Interviewer: The target is a response regulator receiver domain-containing protein from an unclassified Variovorax: MNARISEPAANRGLRVLVVEDEPDALAATLSLLEALGHSGGGLSNAELALDRFMDGAFDVIITDVGLPGLSGRDLAEILGGVADVPIIFATGQPAPSILPPRRVWLRKPFTLEQMSDALARAVATNLPAPAPSSQPSLGPESPGYGSLRAA

The starting design is an 80-residue minibinder: SLAAEFAGEIPPSINPEKFLRMLKKLAKFAKARGKSPEAVKAPLKMYARFRFKGKKRPGETEEETDANIQKIVDTILNNQ

Structure prediction before any mutation:
């Protein structure tokens, strides 16, 4: 029952760089990525993440906003000037009214479905608002991830 | 060496070779992606600002820190 055209499109096998200074949160995030079929590398600070990103091939960054030292926002600004990588901000704070392109807000705590939706939006470039929740993941505890904007 | 050239601009508690290597790496990474040197000035300055935070010499003002950073970044980008 695979409705998608069989193209090598982005959501399978993403390589994700995770920046999170809380070890349990980092481990939980990496476990969710593996459950979704993605691979991940985890680091506890944004300075190391910047260096690792430049040495590796990553499709997406998930970063906590409130990191000690270089913040997740500062990491996103530095990388935005030098790379075209989507960034997911994982935080307990509510989403701001406006986000730059290729930036996604993922409010903690989040479910497997919410992470899956965040990843899909981060890598989508020209897709219209997603179809209703026909994704095969979770039940109704997460209402549709209704991005309002066409990319 | 470039590290010796900037001994007065880089805080003494920072390893100058490692710091400059990261700036050069960022510049090279951006150039490989077609970014102009003008476009990468802000991210290089942000990185330097982060690394210098809390490490300024006693009495150094933020304006002096920014001027030191500007000088370093301009030299890195001119040497590309």
């Amino acid at each position: 029952m695979n409705a998608r055209i069989s193209e090598p499109a982005a959501n399978r096998g993403l390589r994700v760089l995770v920046v999170e200074d809380e070890p349990d949160a980092l481990a939980a995030t990496l476990s969710l990525l593996e459950a979704l079929g993605h691979s991940g590398g985890g680091l506890s600070n944004a300075e190391l993440a910047l260096d690792r990103f430049m040495d590796g091939a990553f499709d997406v960054i998930i970063t906590d906003v409130g990191l000690p030292g270089l913040s997740g926002r500062d990491l996103a600004e530095i990388l935005g000037g030098v790379a075209d990588v989507p960034i997911i901000f994982a935080t307990g704070q509510p989403a701001p009214s406006i986000l730059p392109p290729r930036r996604v807000w993922l409010r903690k705590p989040f479910t497997l479905e919410q992470m899956s939706d965040a990843l899909a939006r981060a890598v989508a470039t020209n897709l219209p608002a997603p179809a209703p929740s026909s994704q095969p993941s979770l039940g109704p505890e997460s209402p549709g991830y209704g991005s309002l904007r066409a990319a | 060496s470039l590290a010796a050239e900037f001994a007065g601009e880089i805080p003494p508690s920072i390893n100058p070779e490692k710091f400059l290597r990261m700036l050069k790496k960022l510049a090279k990474f951006a150039k490989a992606r077609g970014k102009s040197p003008e476009a990468v000035k802000a991210p290089l300055k942000m990185y330097a600002r982060f690394r210098f935070k809390g490490k300024k010499r006693p009495g150094e003002t933020e304006e002096e820190t920014d001027a030191n950073i500007q000088k370093i970044v301009d030299t890195i980008l001119n040497n590309q």

Where do they meet?

Designer: Binder helices 2 and 3 cover a hydrophobic target patch including Phe53, Met54, Ile78 and Val82, bordered by acidic residues. All structures and binding effects here are computed, not measured.

Interviewer: What does p.Ala30Tyr do? That helix 2 alanine rests against target Val82.

Designer: It is expected to hurt binding. Tyrosine keeps Val82 and hydrogen-bonds to the target's Ile78 backbone, but binder Arg33 and Pro43 lose their packing. The ring probably crowds its neighbors.

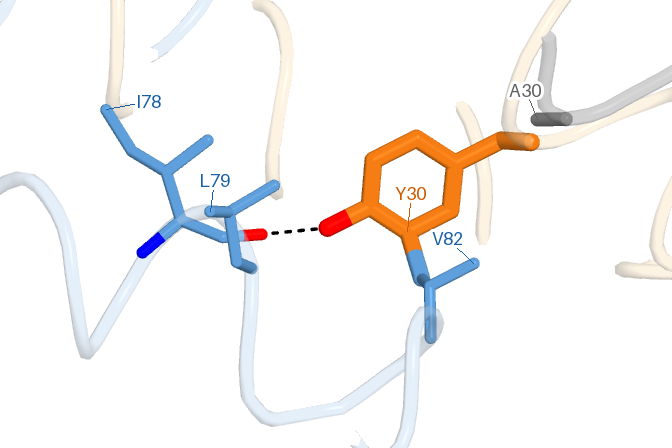
The p.Ala30Tyr swap near target Ile78, Leu79 and Val82, with the old binder overlaid on the new pose: old side chain gray, new orange, target blue. These views use one predicted model apiece and draw its polar contacts as dashes; a bond that most other predictions lack is treated as absent in the text.

Interviewer: And p.Phe29Lys/p.Pro43Gln? The phenylalanine touches target Phe53, Met54, Val82 and Ala83; the helix 3 proline touches Gly81 and Val82.

Designer: Computed binding goes down. Glutamine adds a hydrogen bond to the target's Ile78 backbone, while lysine loses Phe53 and Ala83. A charge may suit that greasy patch poorly, though neither swap is isolated.

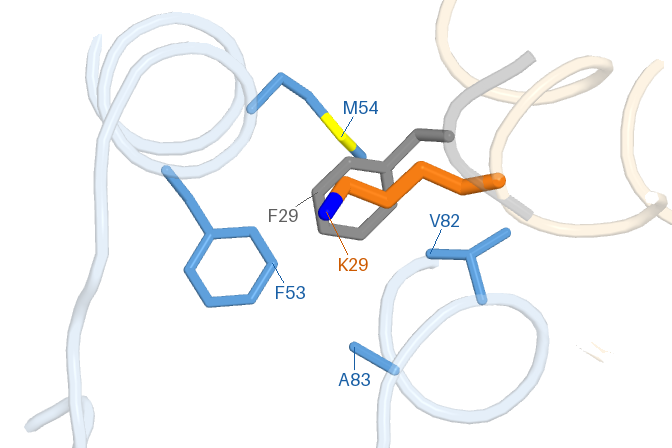
The p.Phe29Lys swap beside target Phe53, Met54, Val82 and Ala83.

Interviewer: What about p.Phe29His alone, at that same patch?

Designer: The prediction hardly moves. Histidine keeps target Phe53, Met54 and Ala83, so a similarly sized flat ring seems sufficient. We keep phenylalanine.

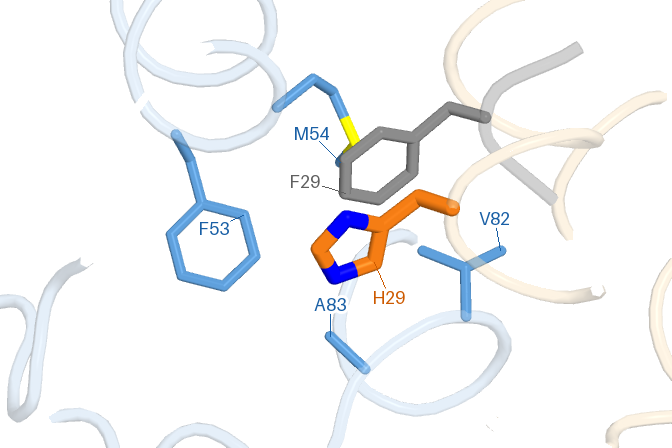
The p.Phe29His swap with target Phe53, Met54, Val82 and Ala83.

Interviewer: Take p.Leu26Ile/p.Phe29Ala. Leu26, a turn before that ring, meets target Met54, Ile78 and Val82.

Designer: This variant is strongly disfavored by the calculation. Both new side chains only graze the target, which likely leaves the hydrophobic center underfilled.

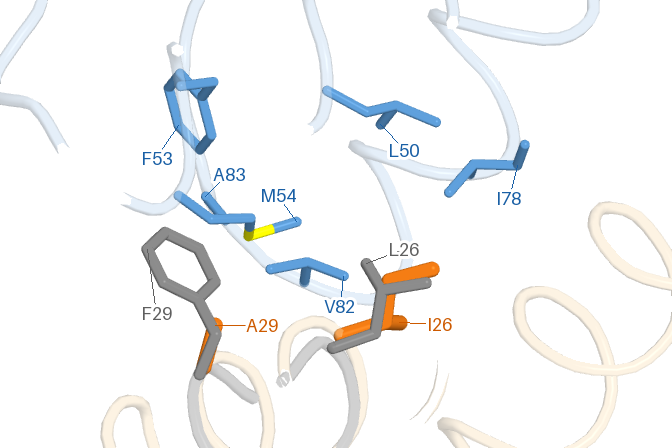
The p.Leu26Ile/p.Phe29Ala swaps facing target Phe53, Met54, Ile78 and Val82.

Interviewer: How does p.Phe29Met/p.Phe50Leu fare? It replaces that ring and one on helix 3 that contacts target Leu70.

Designer: It is predicted to diminish binding. Leucine keeps Leu70 and adds target Glu47, but methionine holds only Phe53 and Val82, and binder Lys25 loses its salt bridges. Flexible chains may brace the interface less well than rings.

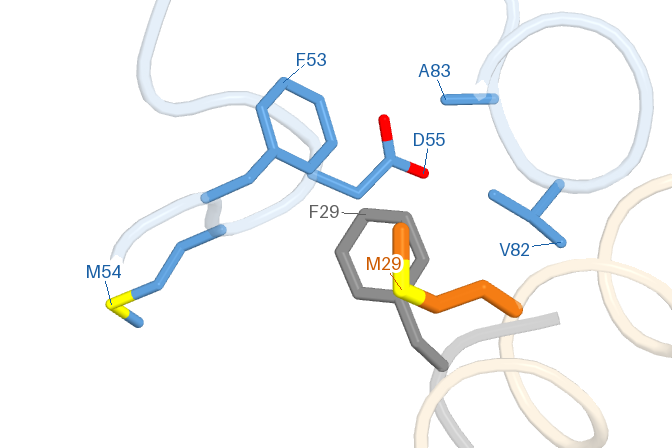
The p.Phe29Met swap near target Phe53, Met54 and Val82.

Interviewer: What if the alanine against target Val82 changes through p.Ala30Lys?

Designer: Computed binding drops sharply. Lysine finds no lasting contact. Considering tyrosine too, this spot appears to have little room for large side chains.

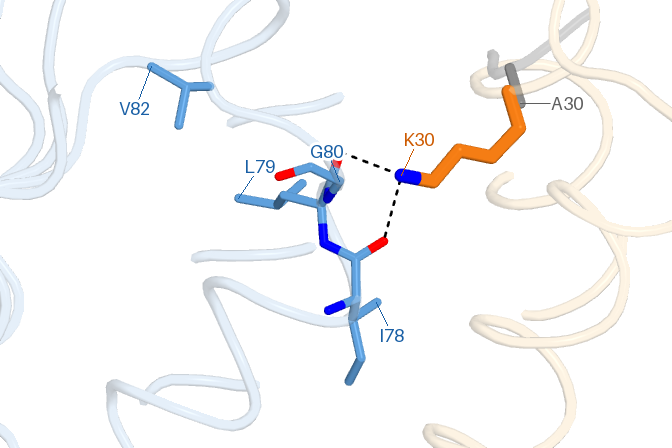
The p.Ala30Lys swap near target Ile78 and Val82.

Interviewer: And p.Lys25Glu/p.Ala30Gly? Besides that alanine, it replaces a helix 2 lysine that pairs with target Asp51 and Asp55 and leans on Met54.

Designer: The pair is computed to be unfavorable. Glutamate retains only Met54, and glycine scarcely reaches Val82. Repulsion from the aspartates and a less stable helix could each contribute.

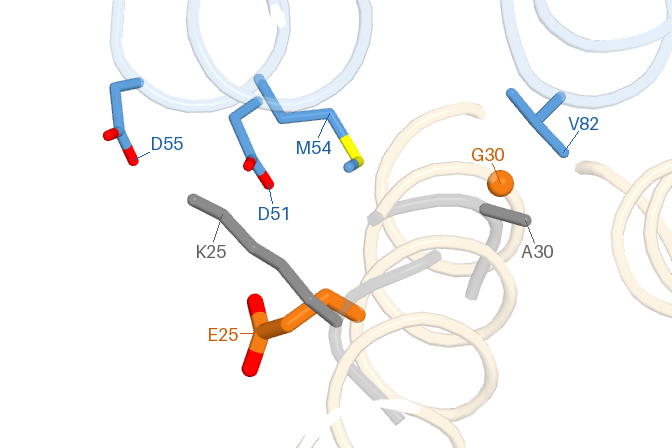
The p.Lys25Glu/p.Ala30Gly swaps with target Asp51, Met54, Asp55 and Val82.

Interviewer: Consider p.Lys25Arg/p.Tyr47Thr, changing that lysine and a helix 3 tyrosine lying on target Leu50 and Ile78.

Designer: Together they are expected to hurt binding. Arginine preserves both salt bridges, whereas threonine merely brushes the tyrosine's partners. Lost packing is the likelier cause.

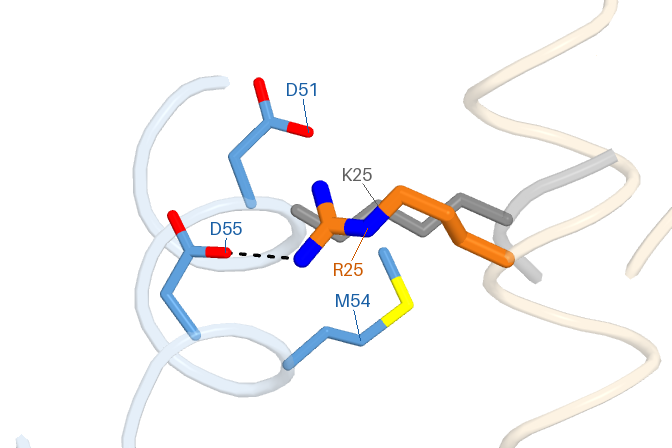
The p.Lys25Arg swap beside target Asp51, Met54 and Asp55.

Interviewer: What about p.Lys25Tyr/p.Phe29Trp, at the aspartate pair and the Phe53 patch on the target?

Designer: The calculation disfavors it heavily. No reliable bound arrangement emerges, so contacts cannot explain it. Added bulk and lost charge are only guesses.

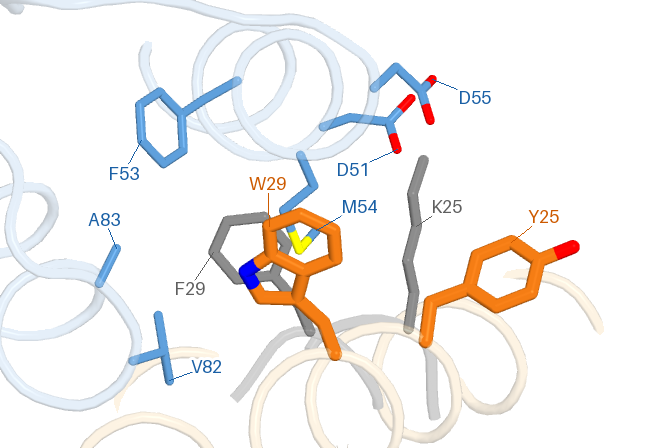
The p.Lys25Tyr/p.Phe29Trp variant overlaid on the earlier pose, near target Asp51, Phe53, Met54 and Asp55.

Interviewer: And p.Leu26Val, where leucine touches target Met54, Ile78 and Val82?

Designer: Computed binding is about level, and leucine stays. Valine keeps only Met54, so the other contacts seem dispensable. That hints that losing Phe29 mattered more in the isoleucine and alanine variant.

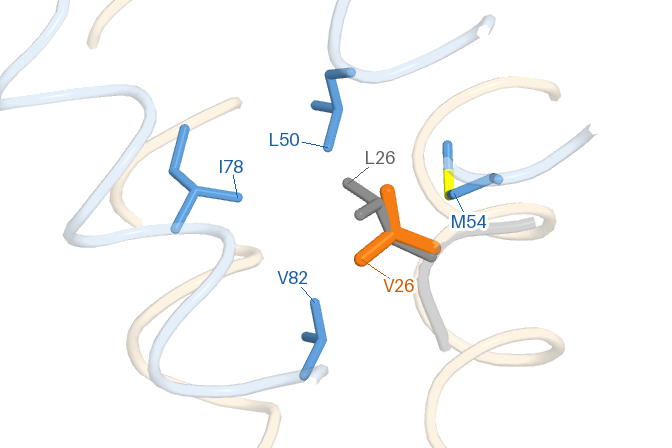
The p.Leu26Val swap facing target Met54, Ile78 and Val82.

Interviewer: What does p.Lys18Phe do? This helix 2 lysine has no consistent target partner.

Designer: It is predicted to boost binding, and it enters the working design. The ring lies against target Glu47, and binder Lys25 gains a hydrogen bond to the Asp51 backbone. Although binder Arg33 and Pro43 shed some packing, covering more surface plausibly compensates.

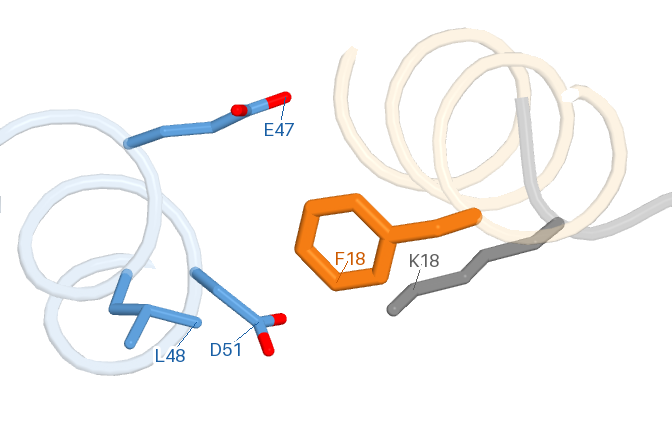
The p.Lys18Phe swap near target Glu47, Leu48 and Asp51.

Interviewer: On that background, what about p.Pro43Val/p.Met46Leu in helix 3? Proline now touches target Val82, and methionine touches Glu77 and Ile78.

Designer: The calculation favors the pair, so both join the working design. Valine adds Ile78, and leucine keeps methionine's partners. Binder Arg51 also reaches target Leu70, and binder Lys53 pairs with target Asp74. The helix may sit more snugly, but the credit can't be divided.

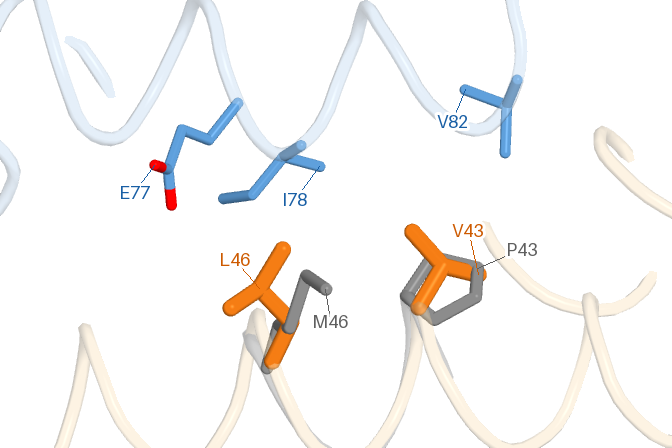
The p.Pro43Val/p.Met46Leu swaps against target Glu77, Ile78 and Val82.

Interviewer: And p.Arg33Thr? This helix 2 arginine currently hydrogen-bonds to the target's Val82 backbone.

Designer: It is computed to be roughly neutral, and arginine remains. Threonine makes the same bond, suggesting that length and charge matter little here.

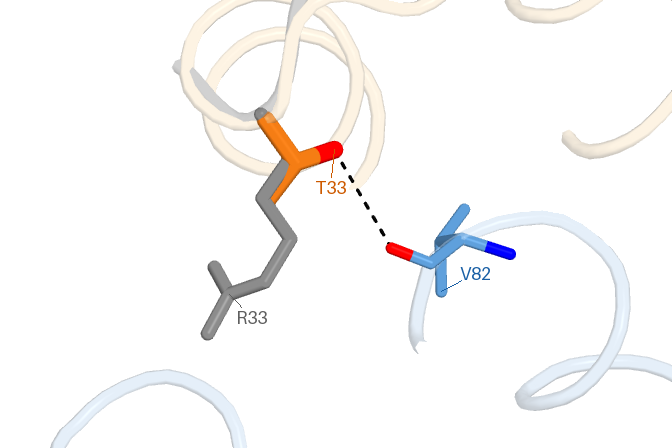
The p.Arg33Thr swap beside target Val82, with the old binder overlaid on the new pose.

Interviewer: How about p.Val43Ala/p.Leu46Pro? Both current residues touch target Ile78, valine also Val82 and leucine Glu77.

Designer: Computed binding falls. Alanine keeps both partners, but proline loses Ile78, and binder Lys53's salt bridge disappears. Proline at this point may distort the helix.

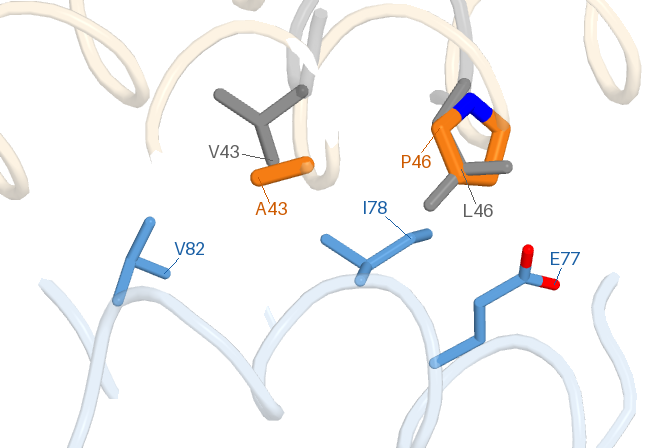
The p.Val43Ala/p.Leu46Pro swaps with target Glu77, Ile78 and Val82.

Interviewer: And p.Leu26Met/p.Val43Ala? That valine changes alongside the leucine now on target Met54 and Ile78.

Designer: This is expected to hurt binding. Methionine adds target Leu50, yet alanine trades Ile78 and Val82 for Gly81. Shrinking the valine may cost packing, though it never changes alone.

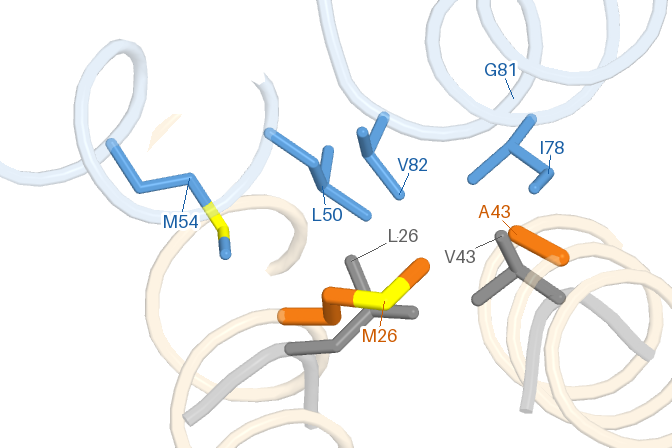
The p.Leu26Met/p.Val43Ala swaps near target Leu50, Met54, Ile78, Gly81 and Val82.

Interviewer: What of p.Lys25His/p.Phe50His? Lysine bridges the target's Asp51 and Asp55, and phenylalanine now covers Leu70, Asp74, Glu77 and Ile78.

Designer: Predicted binding is essentially unchanged, so neither is kept. Binder His25 hydrogen-bonds to Asp51 and Asp55, and His50 to Asp74 and Glu77. These bonds may offset the lost salt bridges and packing.

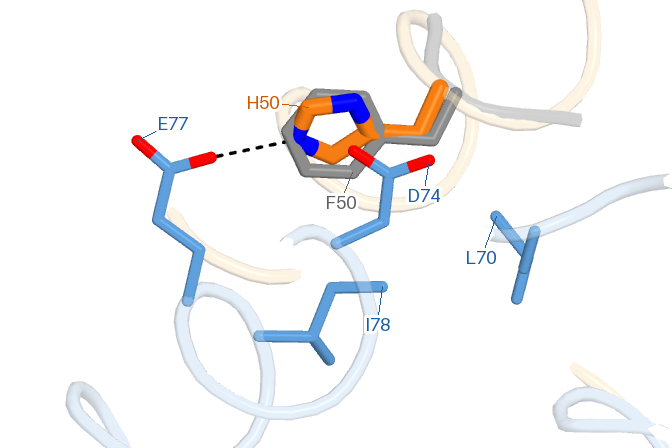
The p.Phe50His swap among target Leu70, Asp74, Glu77 and Ile78.

Interviewer: Which design comes out best overall?

Designer: The one carrying p.Lys18Phe/p.Pro43Val/p.Met46Leu. It is predicted to bind far better than the start, with a confidently modelled interface: SLAAEFAGEIPPSINPEFFLRMLKKLAKFAKARGKSPEAVKAVLKLYARFRFKGKKRPGETEEETDANIQKIVDTILNNQ

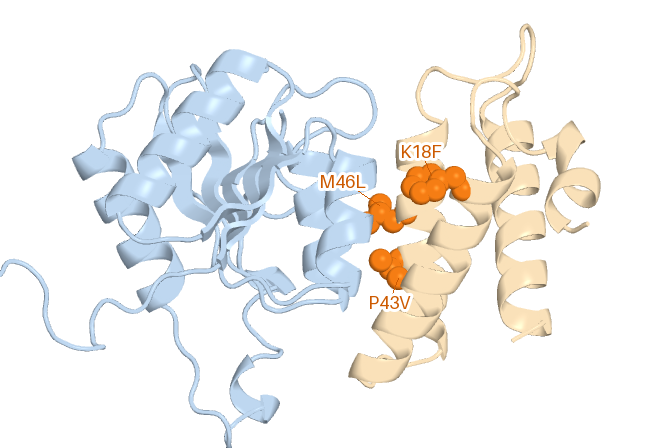
The final complex, target pale blue and binder pale orange, with side chains that differ from the start as orange spheres.

Interviewer: So what does this target want?

Designer: The predictions favor a well-covered hydrophobic center. On the binder, that means a modest ring at 29 against target Phe53 and Met54, valine and leucine at 43 and 46 over target Ile78, and probably rings at 47 and 50. Position 26 accepts leucine or valine, and phenylalanine at 18 extends coverage to target Glu47.

At the acidic rim, they favor a positive charge or hydrogen-bond donor that fits at binder position 25, with binder Arg51 and Lys53 meeting target Glu47 and Asp74. Position 33 takes arginine or threonine.

They argue against large side chains at 30. Less certainly, since those swaps come in pairs, they disfavor an acid at 25, proline at 46, added bulk at both 25 and 29, and small residues at 29, 43 or 47.